# Mutating a nanobody against a Cro/C1-type helix-turn-helix protein

The target was a Cro/C1-type helix-turn-helix DNA-binding protein from Bacteroidales.

Target sequence: MEKSEVLKKIGSKISELRESRKMSLQDLCDKCDFEKPNLVRIEKGRNNLTIGTLLKICQGLDIKLVDIVDVE

Starting nanobody, numbered sequentially along the chain: QVQLQESGGGLVQPGGSLTLSCAASGYLFRNYAMGWFRQAPGKENEGVAAISAYYGTTTYADSVKGRFTISRDNAKDTVYLRMNSLKPEDTAIYYCASLAYFTLRRDAVNYWGQGTQVTVSS

Modelled complex:
């Protein structure tokens, strides 16, 4: 699986989980201390993700890391 | 069917303590943030305390910080509110709530409890 494909699937999963919680982009940005354009790029799979960034998102969504990364 | 059942309300003197409990059923309790809200006579419903599902992070209204403690027990599907140093202005109906996400915002409530009365008076 190509890196770009993995990043798109992870970003889509983040978007899905955020929307299922009725969170706006700004709501998740506030929890993660992100700027909205950065979260938009993450959800579209356009940013390379560090483990630190993934953990911030997990804390902001209040979920386990496996819930985001299980994308195959 | 989702049910949230509060208990532990009652009459207490100023400066006293009370612990509220809320037993949850009918959904995956451990997956959702929980909160306590209250409505005093003639006032709007306000968020009092919330606790996140996975990380156990807590937040409190400024009016109760240092006096109230929210906690949860995922093995018992129960959330608690320990209230210390109670004041007459804490008199209200207290509602347990399941939250779509970790916040004190009322518009994020998925399910409301039935409410329990707390009265603080001499």
């Amino acid at each position: 699986m190509e890196k770009s494909e993995v990043l798109k699937k992870i970003g889509s999963k983040i978007s899905e989980l955020r929307e299922s919680r009725k969170m706006s982009l700004q709501d998740l940005c506030d929890k993660c201390d992100f700027e909205k354009p950065n979260l938009v790029r993450i959800e579209k799979g356009r940013n390379n993700l560090t483990i630190g960034t993934l953990l911030k998102i997990c804390q902001g969504l209040d979920i386990k890391l496996v819930d985001i990364v299980d994308v195959e | 069917q989702v049910q949230l059942q509060e208990s532990g309300g009652g009459l207490v003197q100023p400066g006293g303590s009370l612990t509220l409990s809320c037993a949850a059923s009918g959904y995956l309790f451990r997956n959702y943030a929980m909160g306590w809200f209250r409505q005093a006579p003639g006032k709007e419903n306000e968020g009092v305390a919330a606790i996140s599902a996975y990380y156990g992070t807590t937040t409190y209204a400024d009016s109760v910080k240092g006096r109230f403690t929210i906690s949860r027990d995922n093995a018992k599907d129960t959330v608690y509110l320990r209230m210390n140093s109670l004041k007459p202005e804490d008199t209200a109906i207290y509602y347990c709530a399941s939250l779509a996400y970790f916040t004190l915002r009322r518009d994020a409530v998925n399910y409301w409890g039935q409410g329990t009365q707390v009265t603080v008076s001499s």

All structures and effects reported here came from computational prediction, and none was measured.

## Step 1: F102V

With the starting design as the baseline, F102V left predicted affinity about level. This CDR3 position hydrogen-bonded to target K31 through its backbone, which valine did just as phenylalanine had, so the ring appeared dispensable. Elsewhere, binder S52 gained a hydrogen bond and packing with target D62, while binder A100 lost contact with target R21. The starting design remained the running best.

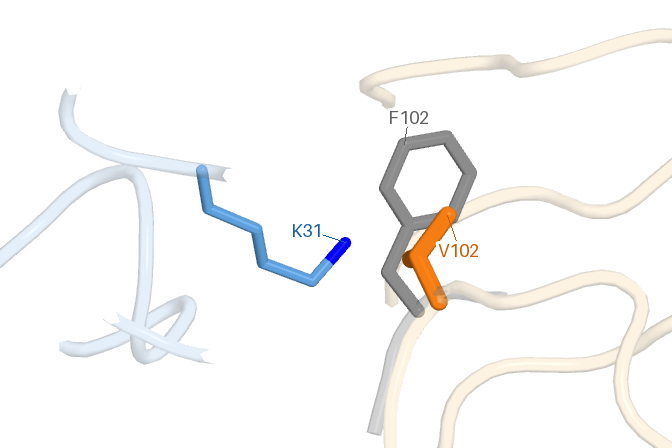
F102V beside target K31, with the old side chain in gray, the new one in orange and target residues in blue. Only one of the repeated predictions is pictured each time, with dashes for its possible hydrogen bonds; only those that persist from model to model count as bonds in the text.

## Step 2: Y54F and Y101W

For the binder carrying Y54F and Y101W, predicted association was strongly favored over the running best. In CDR2, F54 kept the tyrosine's backbone hydrogen bond to target D62 and its packing against the loop of D62, I63 and K64. In CDR3, Y101 had touched target M23 and K31, and the larger tryptophan also reached R21 and D27.

An indole can cover both a methionine and the aliphatic stems of charged residues, which may explain the gain, although neither mutation was tested alone. Binder Y55 also gained contact with target I63, and binder A100 lost its packing on R21. Both mutations were carried forward.

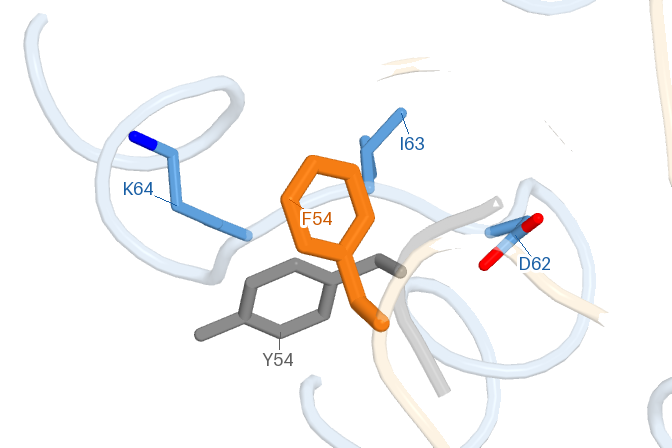
Y54F beside target D62, I63 and K64.

## Step 3: F102L

According to the structural model, F102L increased binding to the target. The backbone hydrogen bond to target K31 persisted, and binder A100 regained its packing against target R21. Leucine made no new contact itself, so any benefit was probably indirect, perhaps in how CDR3 settled around W101. L102 joined the running best.

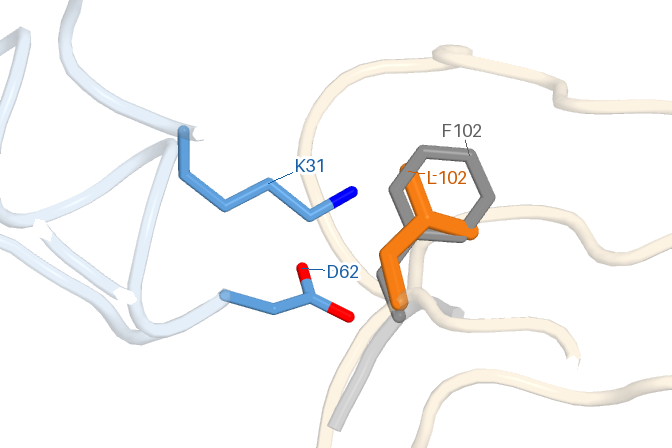
F102L with target K31 and D62.

## Step 4: Y55Q

Against the running best, Y55Q sharply lowered predicted affinity. In CDR2, Y55 had lain against target C58, Q59 and I63 and hydrogen-bonded to the I63 backbone. Glutamine kept that bond and the Q59 contact, and added packing and a backbone hydrogen bond with D62. However, it no longer packed against C58 or I63, and binder A100 lost its backbone hydrogen bond to target R21.

Polar contacts seemed a poor substitute for a ring covering these nonpolar side chains. Y55 stayed.

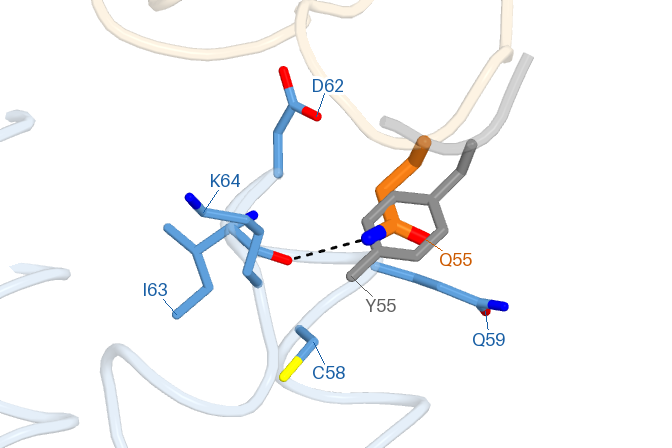
Y55Q among target C58, Q59, D62, I63 and K64.

## Step 5: L102N

With L102N, computed association was disfavored relative to the running best. Asparagine preserved the backbone hydrogen bond to target K31, but binder A100 lost both its bond and its packing with target R21. New contacts from binder S52 and Y55 to target D62 did not compensate. A small polar side chain may have supported CDR3 less well than leucine, which was retained.

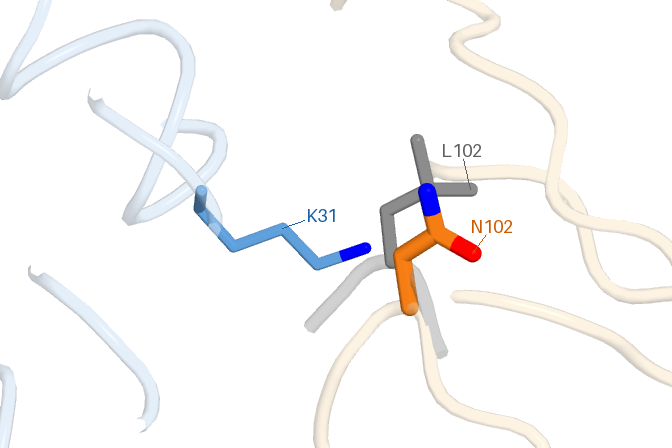
L102N beside target K31.

## Step 6: A53H

In the model, A53H decreased binding. Both alanine and histidine hydrogen-bonded to target D62 through the CDR2 backbone, so the imidazole added bulk without finding a partner. Binder S52 and Y55 gained contacts with D62, while binder A100 lost its bond to target R21. This might reflect a small shift in the pose, but the contacts offered no clear cause. A53 was kept.

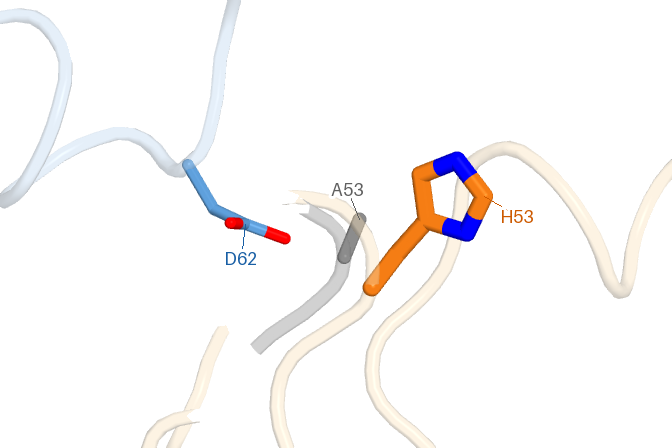
A53H beside target D62.

## Step 7: Y55R and A100I

Together, Y55R and A100I lowered predicted affinity far below the running best. The model could not place the variant reliably, so its contacts could not be read. Arginine put a charge where tyrosine had covered target C58 and I63, and isoleucine added branched bulk where CDR3's alanine had sat against target R21. Either could have disrupted the fit, and neither was carried forward.

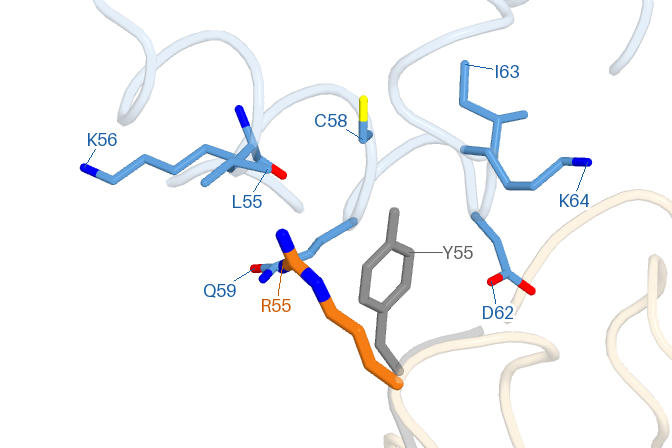
Y55R overlaid on the earlier design's pose, near target C58, Q59, D62 and I63.

## Step 8: S52F and F54I

For the binder carrying S52F and F54I, modelled association was strongly disfavored. In CDR2, S52 had only grazed target D62, whereas phenylalanine pressed against G60 and D62. I54 kept the backbone bond to D62 and the packing on D62 and I63, but fell short of K64. Binder Y55 gained a backbone bond to D62, and binder A100 lost its bond to target R21.

The pair may have crowded one end of the target loop while uncovering the other. The running best was unchanged.

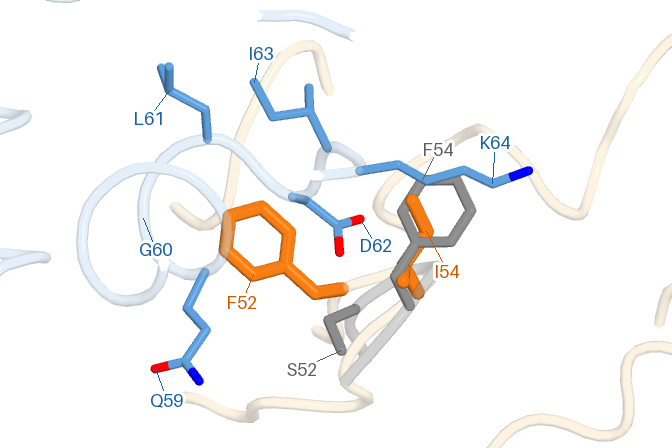
S52F and F54I along target G60, D62, I63 and K64.

## Step 9: A33Y and W101K

The model predicted a large decrease in binding for A33Y with W101K. No dependable pose emerged. Lysine replaced the broad ring that had spanned target R21, M23, D27 and K31, and brought a positive charge toward a patch already holding two. In CDR1, tyrosine needed much more room than the alanine that had brushed target D62. Both were plausible liabilities, and both were dropped.

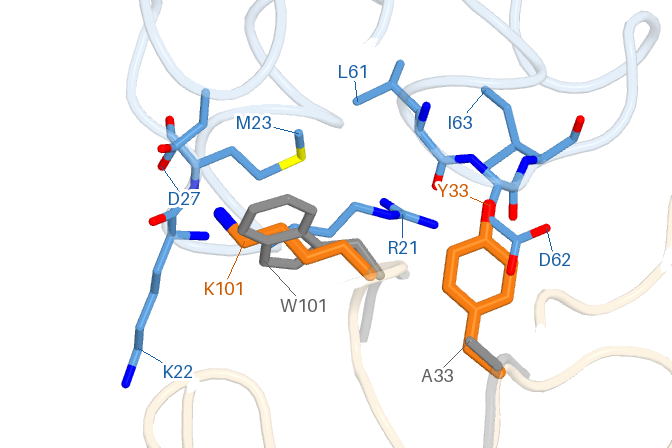
A33Y and W101K overlaid on the earlier design's pose, near target R21, M23, D27 and D62.

## Step 10: Y55W and W101H

Relative to the running best, Y55W with W101H lowered predicted affinity. W55 still covered target C58 and Q59, traded packing on I63 for D62, and hydrogen-bonded with all of C58, D62 and I63. H101 bonded to the backbone of target R21, but of the tryptophan's packing partners it kept only M23. Binder A100 touched target K22 and lost its R21 bond, while binder S52 met D62.

The smaller ring at 101 was a likely cost, though the pairing hid the effect of W55 itself. Neither mutation was kept.

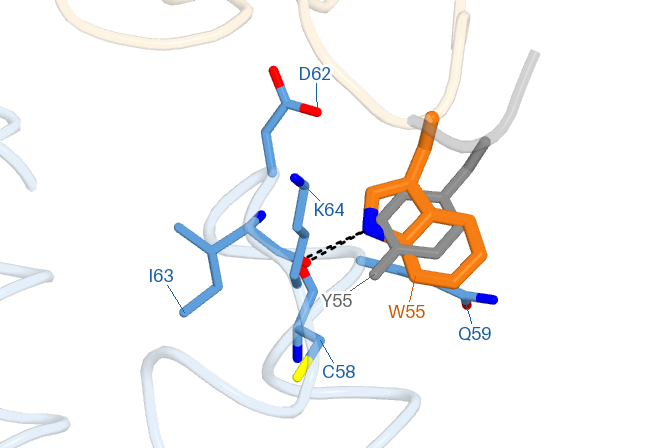
Y55W among target C58, Q59, D62, I63 and K64.

## Step 11: Y55E

With Y55E, predicted association was heavily disfavored relative to the running best. The model found no trustworthy arrangement for the complex. Glutamate removed the ring from target C58 and I63 and would have placed a negative charge near target D62. As with glutamine, a flexible polar side chain seemed ill suited here, and tyrosine stayed.

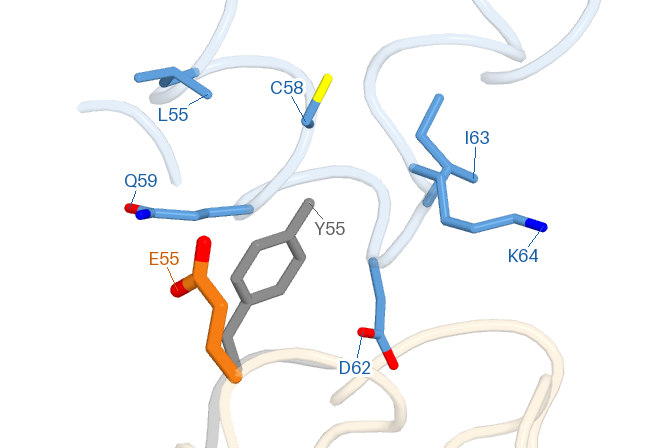
Y55E overlaid on the earlier design's pose, near target C58, Q59, D62 and I63.

## Step 12: W101F and L102F

According to the model, W101F with L102F greatly decreased binding. F101 still packed against target R21, M23 and K31, but did not reach D27. F102 kept the backbone bond to K31, and binder A100 lost its bond to R21.

Returning to F102 undid the gain of step 3. Because this drop was larger than that gain, losing the indole probably cost something too. W101 and L102 remained.

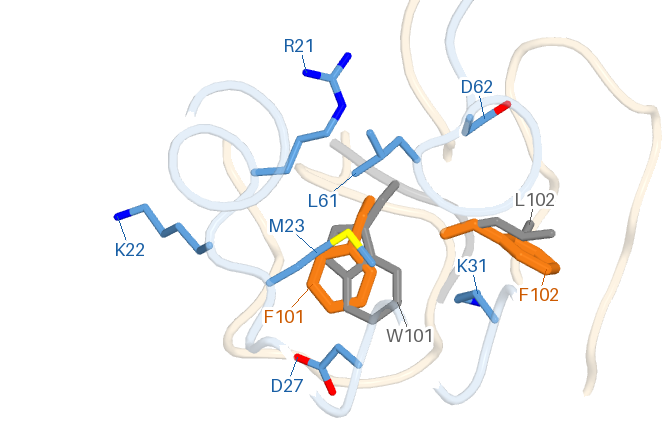
W101F and L102F with target R21, M23, D27 and K31.

## Step 13: F54G and Y55W

F54G combined with Y55W took predicted affinity well below the running best. The variant's position on the target was too uncertain to interpret. Glycine removed the side chain that had rested on target D62, I63 and K64, and may also have loosened CDR2. Since W55 had been compatible with a defined pose in step 10, glycine was the likelier culprit, though it was not isolated. Both were discarded.

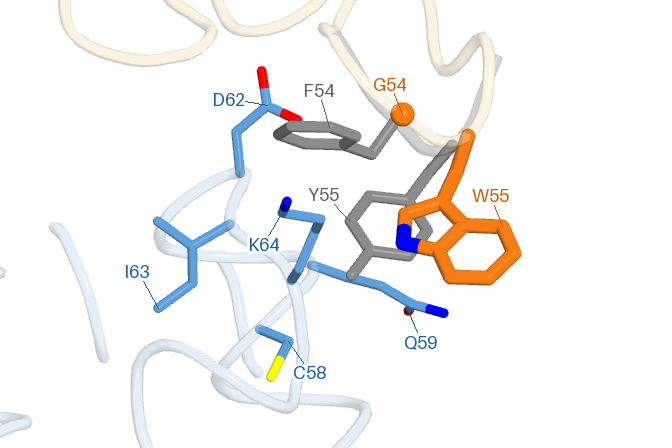
F54G and Y55W overlaid on the earlier design's pose, near target C58, D62, I63 and K64.

## Step 14: A53S and L102R

For the binder carrying A53S and L102R, computed association was less favorable than for the running best. Both positions kept their backbone bonds, to target D62 and K31 respectively, but R102 put a positive charge close to K31. Repulsion was therefore a reasonable suspect, though the serine could also have contributed. Binder S52 and Y55 again gained D62 contacts as binder A100 lost its bond to target R21. Neither mutation was adopted.

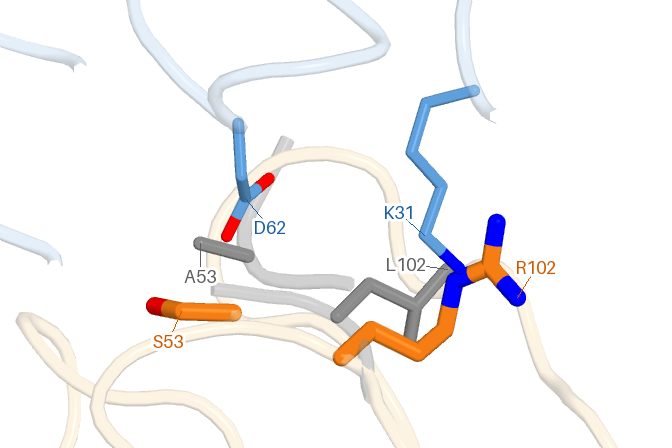
A53S and L102R with target D62 and K31.

## Step 15: S52T and F54I

In the model, S52T with F54I decreased binding. Threonine packed against target D62 more fully than serine had, while I54 again held D62 and I63 but missed K64. Binder Y55 gained a backbone bond to D62, and binder A100 lost its bond to target R21.

The loss was milder than in step 8, which differed only at binder position 52, suggesting that threonine fitted there better than phenylalanine. The running best kept S52 and F54.

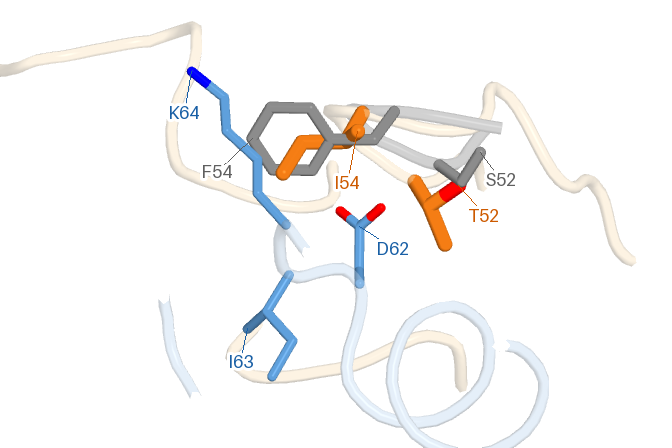
S52T and F54I beside target D62, I63 and K64.

## Step 16: Y55R and D107W

With the running best as the baseline, Y55R and D107W steeply lowered predicted affinity. As in step 7, a variant containing R55 had no reliable pose. CDR3's D107 had made only glancing contact with target K22, whereas Y55 had been closely engaged with target C58, Q59 and I63. That pointed toward the arginine without clearing the tryptophan. Neither was carried forward.

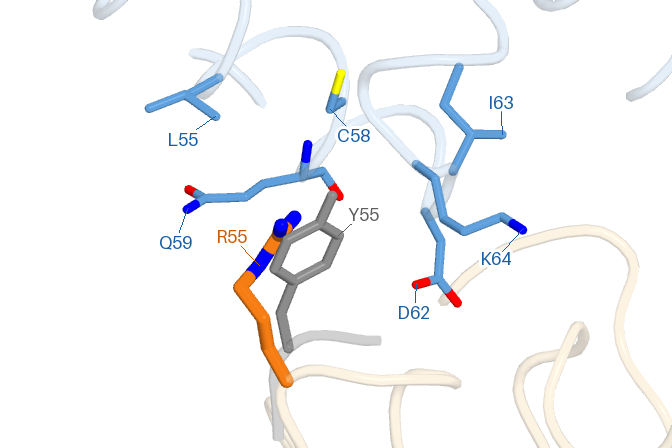
Y55R overlaid on the earlier design's pose, near target C58, Q59, D62 and I63.

## Step 17: A33P and T59E

For the binder carrying A33P and T59E, predicted association was favored over the running best. In CDR1, proline turned alanine's faint touch on target D62 into packing. In CDR2, T59 had made no consistent contact, but glutamate formed a salt bridge with target K31.

Compact filling and a complementary charge could each have helped, and neither displaced an established contact residue. Their separate effects were unknown, and both entered the running best.

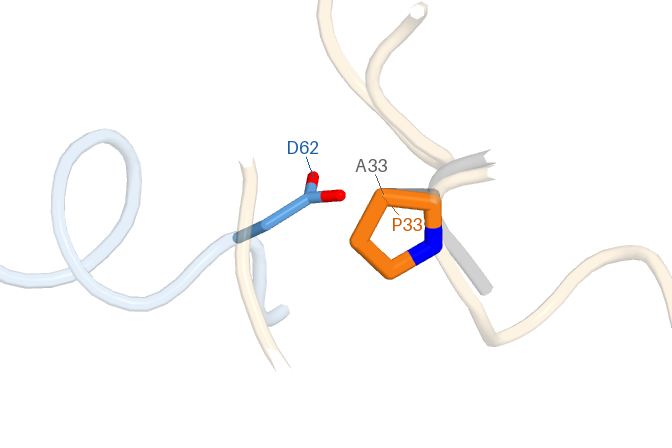
A33P beside target D62.

## Step 18: S52Y and Y55L

According to the model, S52Y with Y55L greatly decreased binding. Y52 packed against target G60 and D62 and hydrogen-bonded to the G60 backbone. L55 gained a backbone bond to D62, but packed only on target Q59, giving up C58, D62, I63 and the bond to the I63 backbone.

Leucine apparently could not replace tyrosine's reach and hydroxyl, and a ring at binder position 52 may have been a burden, as in step 8. Both mutations were dropped.

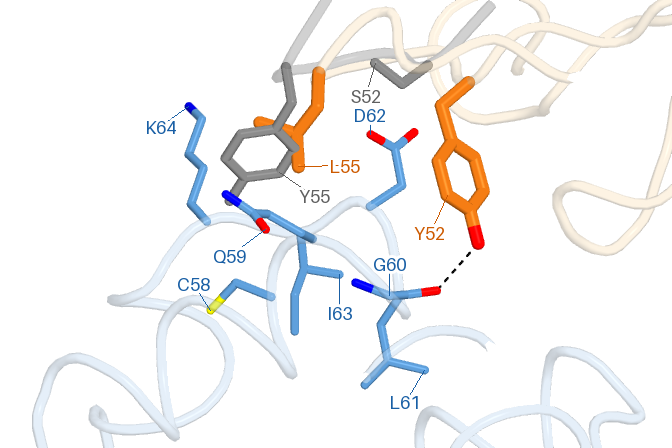
S52Y and Y55L among target C58, Q59, G60, D62 and I63.

## The resulting design

The best design overall came from step 17 and carried A33P, Y54F, T59E, Y101W and F102L. It had a confidently modelled interface and was predicted to bind far better than the starting nanobody.

Final sequence: QVQLQESGGGLVQPGGSLTLSCAASGYLFRNYPMGWFRQAPGKENEGVAAISAFYGTTEYADSVKGRFTISRDNAKDTVYLRMNSLKPEDTAIYYCASLAWLTLRRDAVNYWGQGTQVTVSS

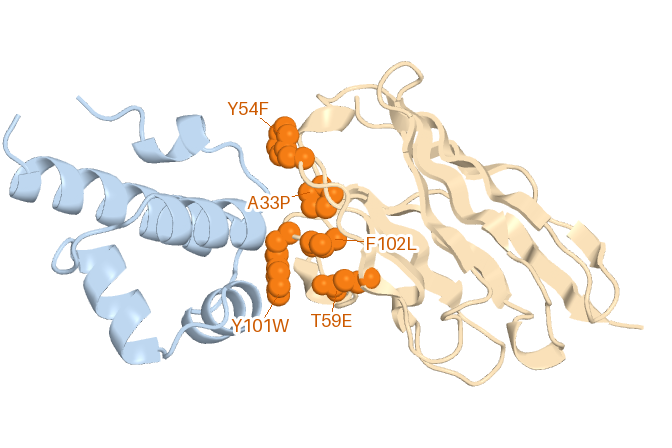
The whole final complex, with the target in pale blue, the binder in pale orange and side chains that differ from the start as orange spheres.

## What this target wants from a binder

The predictions favored aromatic coverage of two patches. On the first, binder F54 lay along the target's D62–K64 loop, while Y55 covered C58, Q59 and I63 and bonded to the I63 backbone. Binder A53 and F54 held D62 through their backbones, with P33 packed alongside. Every variant that replaced F54 or Y55 fared worse, and glutamine or glutamate at 55 was enough alone to cause a large predicted loss.

On the second patch, the predictions favored tryptophan at binder position 101, spanning target R21, M23, D27 and K31, flanked by a small A100 and a nonpolar L102. Opposite charges completed the interface, with binder E59 paired to target K31 and binder R105 to target D27.

The predictions argued against bulky rings at binder positions 52 and 53, smaller side chains at 54 and 101, polar or charged replacements at 55 and 102, and positive charge near target K31. Several of these lessons rested on paired mutations and were correspondingly less certain. Extra hydrogen bonds did not rescue variants that gave up broad aromatic packing.